Biochemist: The target is a helix-hairpin-helix DNA-binding motif class 1 domain-containing protein from Gammaproteobacteria: MKQLLTCLMFALSLVLAPTAWSADDSATPEAAQAQTIQVNINTADAKTLAEKLEGVGPSKAAAIIEYRDDHGAFRAPDDLIKVKGIGSATLKKNRDRIKV

The starting binder is a nanobody, numbered sequentially along its chain: EVQLVESGGGLVQPGGSLRLSCAASGFEFFFYFMSWVRQAPGKGLEWIGRISLLGKTYYNPSLKSLVTISRDNSKNTLYLQMNSLRAEDTATYYCARGKGTGGAAGPGIEGLDYWGQGTTVTVSS

The predicted pose of the binder on its target:
Amino acid sequence: MKQLLTCLMFALSLVLAPTAWSADDSATPEAAQAQTIQVNINTADAKTLAEKLEGVGPSKAAAIIEYRDDHGAFRAPDDLIKVKGIGSATLKKNRDRIKV
Amino acid sequence: EVQLVESGGGLVQPGGSLRLSCAASGFEFFFYFMSWVRQAPGKGLEWIGRISLLGKTYYNPSLKSLVTISRDNSKNTLYLQMNSLRAEDTATYYCARGKGTGGAAGPGIEGLDYWGQGTTVTVSS
């Protein structure tokens, strides 16, 4: 009874400002979709690596390229940690952004 | 617009030395592997070597003792030092940019997307 009356009152007040509280502030889905950009660490160039990977500047991007030139393609995203200057914190930041 | 301009070619006597320069513009030079390629008159392209973003060099084994590739990222310039030049080193020398996937493609001219006009080196008495 009280719960039904509360829902009706919120429904009526929502006519005036419904969009302010809809989870369609879309920050989550839109941000998730923007955050799902996948960088192929075997094919991306150094500029792309430096621009797209968090905590990876020009020198670390160059180190990634040189590592894969010397050792061949990465077999898994987690193998990025083998690159000098890339530690677990940097890998964790980027884990859902990288693929092989 | 990407531009690569070679210079420093000319006539040199056998046993002499020459340094070629390649001025790069229109792109972020640091991010690219750079290569030297040559073409003797009437012959095909011969890859000389490449240099990585961090200055690691890779050479055609048959030319390795004759050449040194270097780069100066602050001047956007690629260099080719040639020593003990022989008549068979007479060629047009080209500077070329890698497509940015790195040198994993190995030696050769595949993966070079922009080329300079070339500079001619003549080794003759």

Structural biologist: All structures and outcomes here are computed, not measured, with each mutation judged by how a prediction model scores the interface.

Biochemist: What does Glu110Gly do in the binder's CDR3?

Structural biologist: Glu110 has no stable contact with the target, and the variant is about level with its parent by the score. Glycine makes no lasting contact either, so the acidic side chain seems dispensable. The starting design remains the parent.

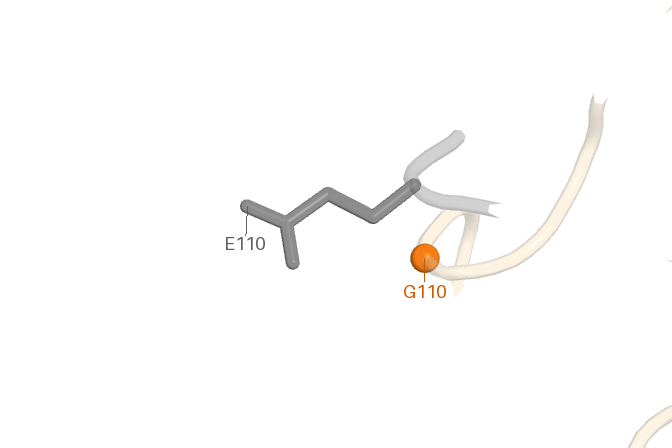
Glu110Gly, with the old residue in gray and the new in orange; target residues, blue in close-ups, are too distant to appear here. The close-ups each come from a single predicted structure, whose polar contacts are dashed; the description keeps to bonds found in a majority of the models.

Biochemist: And Leu53Trp, in CDR2?

Structural biologist: Leu53 rests against the target's Ala62. By the score, tryptophan is far inferior. The model cannot place this binder reliably, perhaps because the large indole has no room against the target helix.

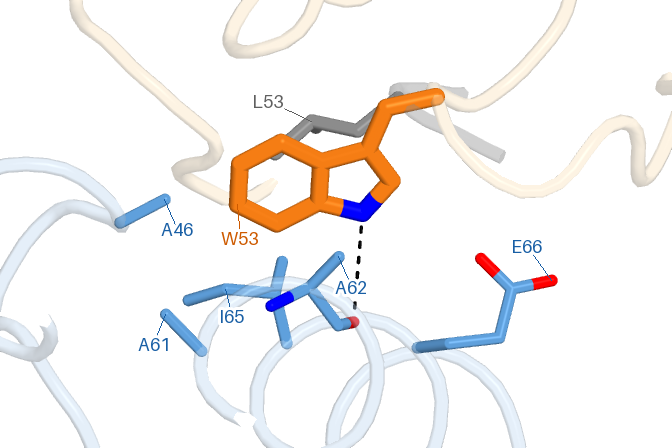
Leu53Trp, with target Ala46, Ala62, Ile65 and Glu66.

Biochemist: What about Phe31Asp in CDR1?

Structural biologist: Phe31 nestles against target Ala46, Lys47 and Pro58. This variant is inferior by a wide margin, and its docking is uncertain. A short, charged side chain probably cannot replace the ring's nonpolar packing, even with a lysine nearby.

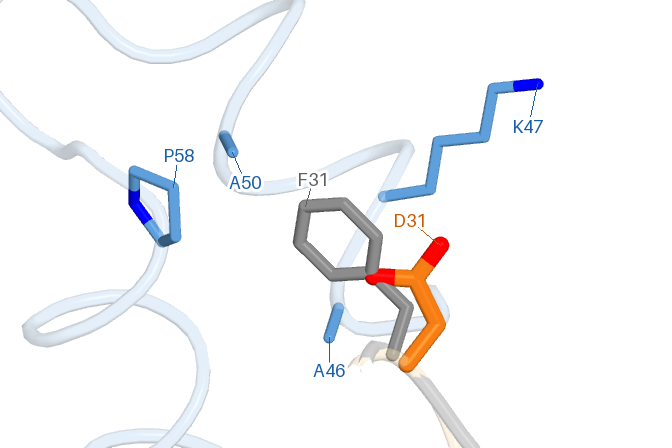
Phe31Asp, with target Ala46, Lys47, Ala50 and Pro58.

Biochemist: Arg50Asp reverses a charge in CDR2. How does it fare?

Structural biologist: Arg50 forms a salt bridge with target Asp69. The reversal is far inferior by the score. No dependable pose emerges, but the likely cause is that attraction gives way to repulsion between carboxylates.

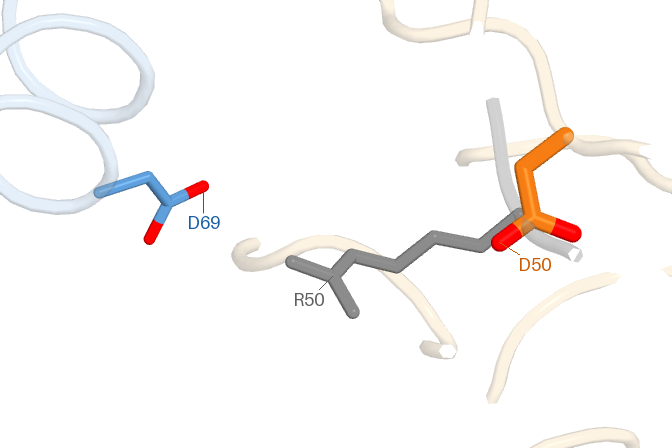
Arg50Asp, with target Asp69.

Biochemist: What happens with Phe30Trp and Gly100Arg together?

Structural biologist: Phe30 in CDR1 lies against target Pro58, while Gly100 in CDR3 grazes target Asp45 and Ala46. The pair is greatly inferior to the parent and has no settled position on the target. Both mutations add bulk and could crowd the interface, but this variant cannot separate their effects.

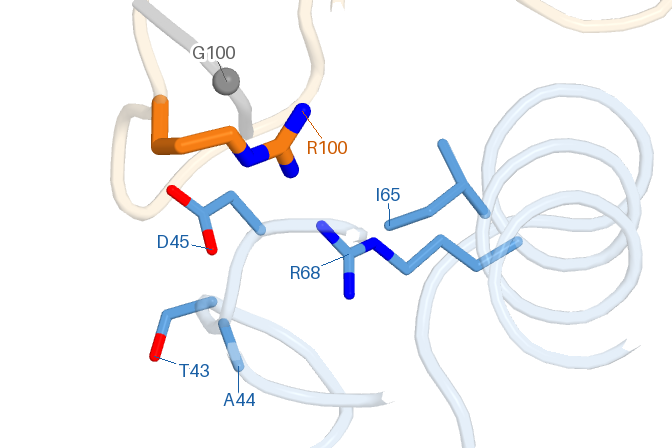
Gly100Arg, with the variant laid onto the parent's pose beside target Asp45, Ile65 and Arg68.

Biochemist: Back in CDR2, how does Leu53Thr compare?

Structural biologist: It replaces the leucine that meets target Ala62, and it is inferior by the score. Its contacts are uncertain. Threonine is shorter and more polar, so it may cover that alanine less well.

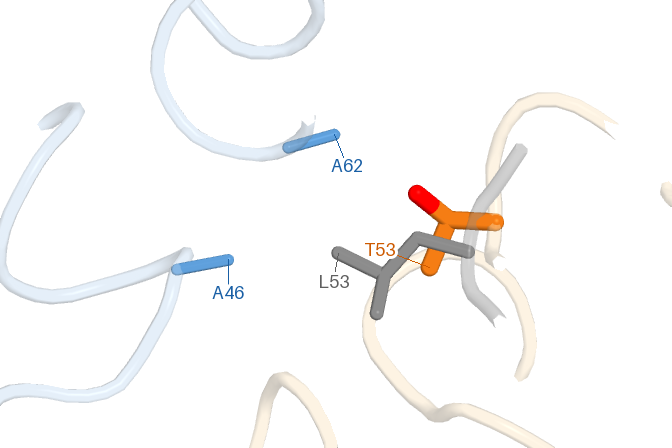
Leu53Thr, with target Ala46 and Ala62.

Biochemist: And Phe30Trp alone?

Structural biologist: Enlarging the ring that sits on target Pro58 gives an inferior variant, with no trustworthy pose. Phenylalanine seems the better fit. The drop is smaller than for the double mutation, suggesting that Gly100Arg adds a penalty there.

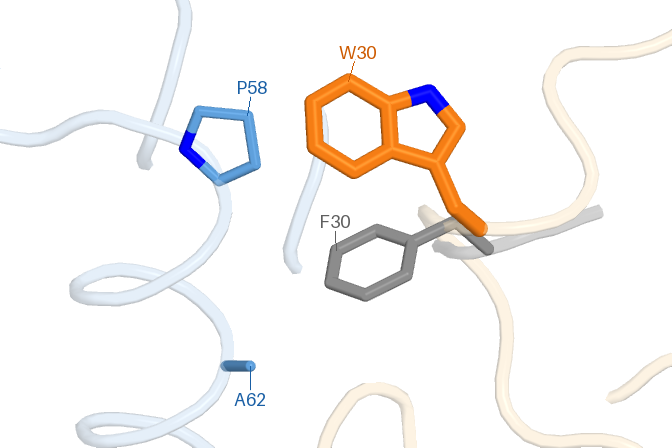
Phe30Trp, with target Pro58 and Ala62.

Biochemist: What does Lys56Tyr do?

Structural biologist: Lys56 in CDR2 makes a salt bridge to target Asp70. The score puts tyrosine as inferior, and the binder's placement becomes unclear. Tyrosine can donate a hydrogen bond, but it lacks the positive charge that this acidic stretch appears to favor.

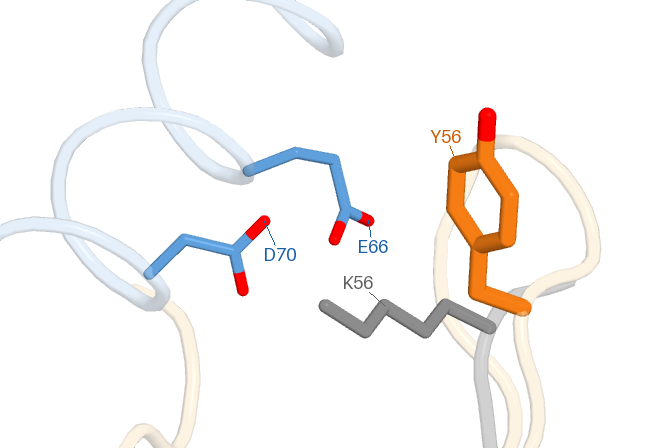
Lys56Tyr, with target Glu66 and Asp70.

Biochemist: How about Leu53Arg?

Structural biologist: This again changes the leucine against target Ala62, and the result is far inferior. The model finds no convincing arrangement. With tryptophan and threonine also losing ground, I infer that the position needs a medium-sized, nonpolar side chain, despite the target's nearby acids.

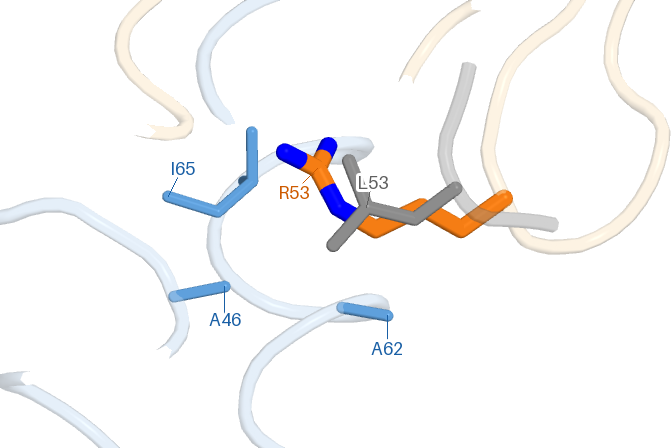
Leu53Arg, with target Ala46, Ala62 and Ile65.

Biochemist: What comes of combining Phe33Tyr and Thr101Gly?

Structural biologist: Phe33 in CDR1 leans on target Ile65, and Thr101 in CDR3 has a backbone hydrogen bond with target Arg68. The score is essentially unchanged, so neither mutation is kept. Tyr33 trades the packing for a hydrogen bond to target Asp69, while Gly101 retains the backbone bond, which needs no threonine side chain. Gains and losses may cancel.

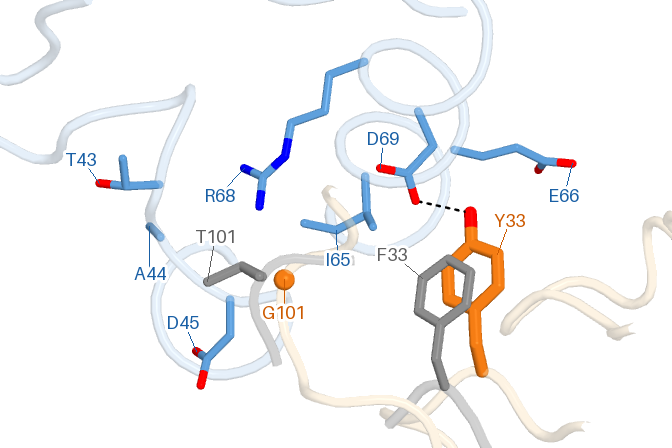
Phe33Tyr and Thr101Gly, with target Asp45, Ile65, Arg68 and Asp69.

Biochemist: And Phe31Ile?

Structural biologist: The ring being replaced spans target Ala46, Lys47 and Pro58. Isoleucine is far inferior by the score and leaves the pose unresolved. Hydrophobicity alone is apparently insufficient, and the broad, flat shape of phenylalanine probably matters too.

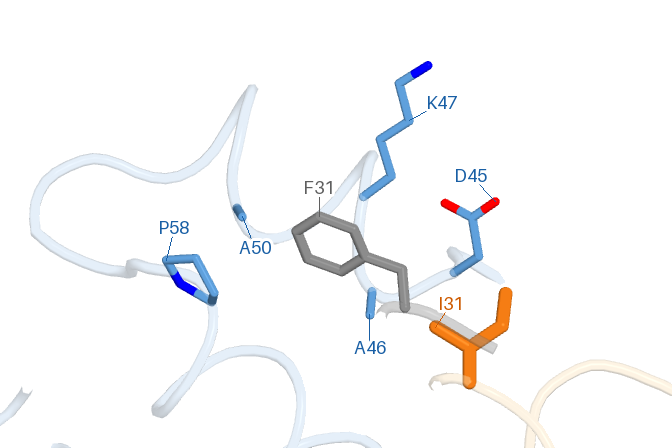
Phe31Ile, with target Ala46, Lys47, Ala50 and Pro58.

Biochemist: What about Pro107Ile in CDR3?

Structural biologist: Pro107 makes no persistent target contact. This variant is superior by the score and becomes the parent. Ile107 has no regular partner on the target either, but binder Phe30 now also packs against target Ala62. Removing proline's constraint on the loop may let the binder settle differently.

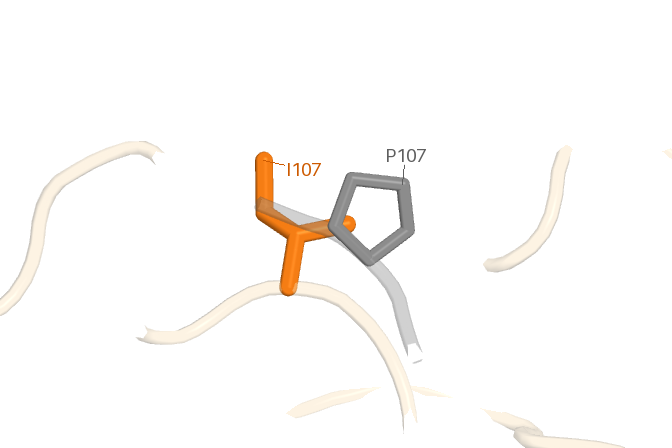
Pro107Ile, with the old binder laid onto the new pose and no target residue close enough to draw.

Biochemist: On that parent, how does Phe33Leu do?

Structural biologist: Phe33 contacts target Ile65, and the leucine variant is inferior. Leu33 has no consistent hold on the target, and binder Tyr58 loses its hydrogen bond to target Asp69. Since tyrosine is tolerated in the earlier pair, the position may need an aromatic ring's reach.

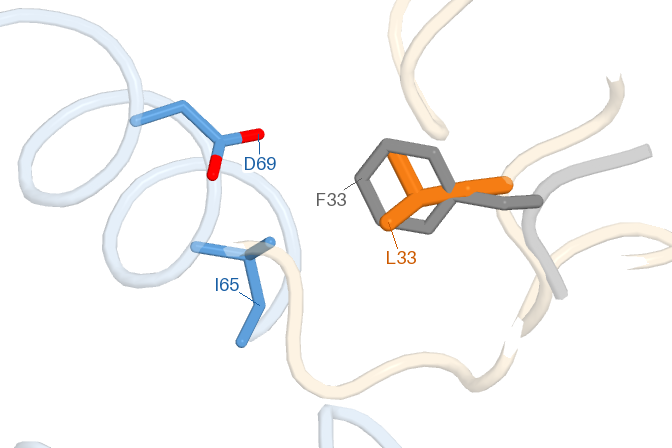
Phe33Leu, with target Ile65 and Asp69.

Biochemist: Gly102Ala adds a methyl group in CDR3. What follows?

Structural biologist: Gly102 only brushes target Asp69. Alanine proves inferior by the score. It skims target Arg68 instead, and backbone hydrogen bonds disappear between binder Gly100 and target Ala46 and between binder Gly103 and target Asp69. Glycine probably permits a loop shape that positions those neighbors.

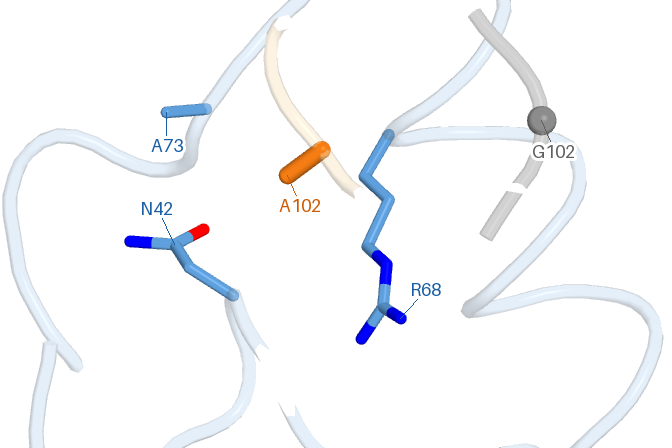
Gly102Ala, with the old binder laid onto the new pose beside target Asn42, Arg68 and Ala73.

Biochemist: And next door, Gly103Asn?

Structural biologist: Gly103 provides that backbone bond to target Asp69. The variant roughly ties with the parent and is not carried forward. Asn103 has only a glancing contact with that aspartate, so this particular bond seems to matter little.

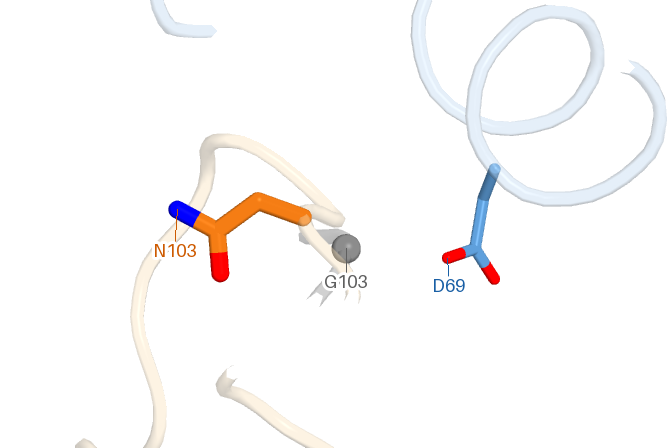
Gly103Asn, with target Asp69.

Biochemist: Further along CDR3, what does Gly106Ser do?

Structural biologist: Gly106 has no sustained contact with the target. By the score, serine is superior, and it joins Ile107 in the parent. Ser106 gains no stable contact, and binder Tyr58 even loses its hydrogen bond to target Asp69. The contacts do not explain this improvement.

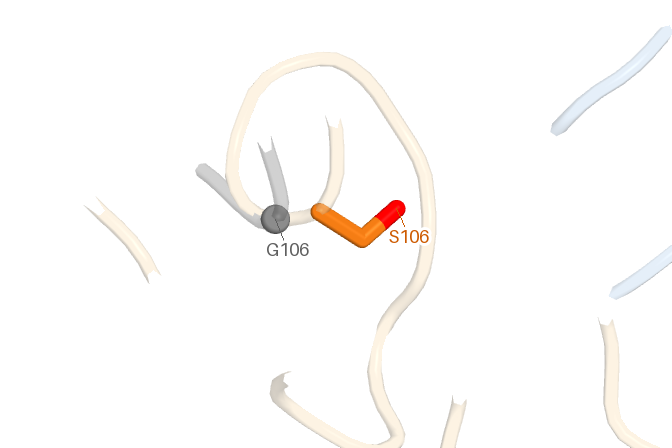
Gly106Ser, with no target residue near enough to show.

Biochemist: How does Phe31Pro compare?

Structural biologist: In this parent, Phe31 touches target Ala50 as well as Ala46, Lys47 and Pro58. The variant is far inferior, and the model cannot dock it with confidence. Like aspartate and isoleucine, proline presumably forfeits the aromatic packing, and it may also distort CDR1.

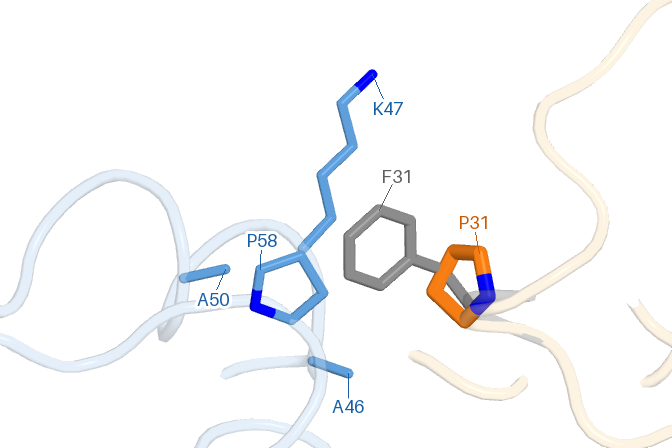
Phe31Pro, with the variant laid onto the parent's pose beside target Ala46, Lys47, Ala50 and Pro58.

Biochemist: What about Lys99Pro?

Structural biologist: Lys99, early in CDR3, does not steadily engage the target. Proline here is superior by the score and is kept. It makes no lasting contact either, so the interface offers no direct explanation. It might stiffen the backbone leading into binder Gly100 and Thr101.

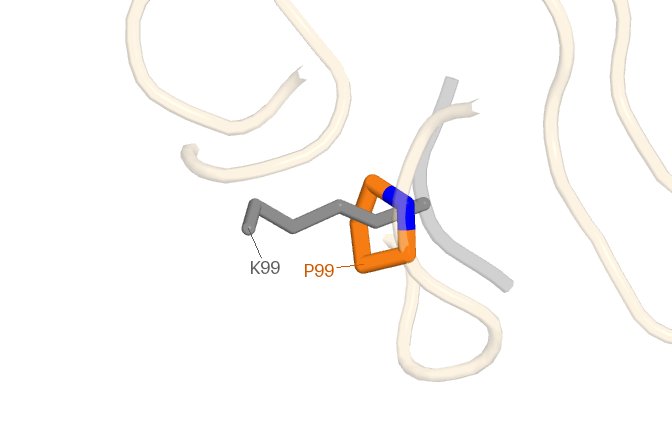
Lys99Pro, with no target residue within drawing distance.

Biochemist: And Ser52Asn with Ala104Pro?

Structural biologist: Ser52 in CDR2 hydrogen-bonds to target Glu66. Ala104 in CDR3 has a backbone bond to target Asp69 in the starting design, but no stable contact in this parent. The pair is superior by the score, and both are kept. Asn52 preserves the bond to Glu66, while Pro104 finds no steady partner. Better hydrogen-bond geometry or a firmer loop could contribute, but neither mutation can be credited alone.

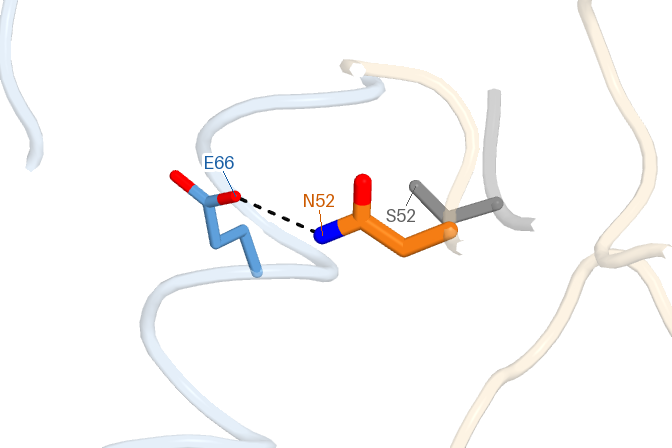
Ser52Asn, with target Glu66.

Biochemist: Which design ranks highest overall?

Structural biologist: The one carrying Ser52Asn, Lys99Pro, Ala104Pro, Gly106Ser and Pro107Ile. It is far superior to the start by the score, and its interface is confidently predicted. Its sequence is: EVQLVESGGGLVQPGGSLRLSCAASGFEFFFYFMSWVRQAPGKGLEWIGRINLLGKTYYNPSLKSLVTISRDNSKNTLYLQMNSLRAEDTATYYCARGPGTGGPASIGIEGLDYWGQGTTVTVSS

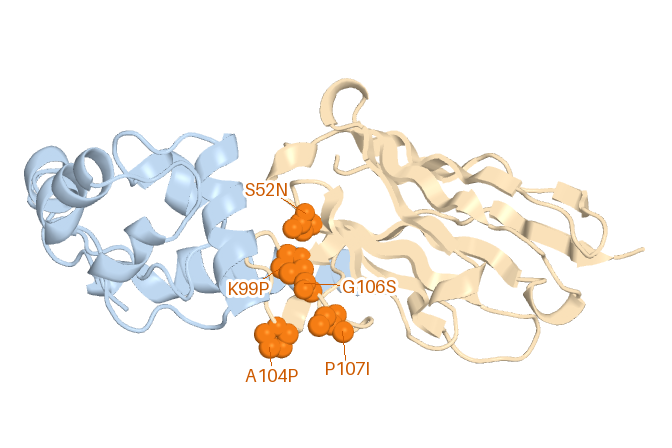
The final complex, with the target pale blue, the binder pale orange and side chains that differ from the start as orange spheres.

Biochemist: So what does this target want from a binder?

Structural biologist: The predictions favor closely fitted nonpolar packing. Binder Phe31 covers target Ala46, Lys47, Ala50 and Pro58, binder Phe30 meets target Pro58 and Ala62, and binder Phe33 meets target Ile65. Binder Leu53 and Leu54 also rest on Ala62.

Around that patch, they favor complementary polar groups. Binder Lys56 pairs with target Asp70, and binder Asn52 bonds to target Glu66. Binder Glu28 pairs with target Lys47, though no variant tests it. Arginine is much preferred to aspartate at binder position 50, although its starting salt bridge is not among the final contacts.

In CDR3, they favor keeping Gly100 and Gly102, in a stretch whose backbone bonds to target Ala46, Arg68 and Asp69. Pro99, Ser106 and Ile107 help without steady contact, possibly by shaping the loop. For predicted binding, avoid removing the rings at binder positions 31 and 33, enlarging Phe30, making Leu53 bulky, polar or charged, or giving up the positive charges that face the target's acidic helix.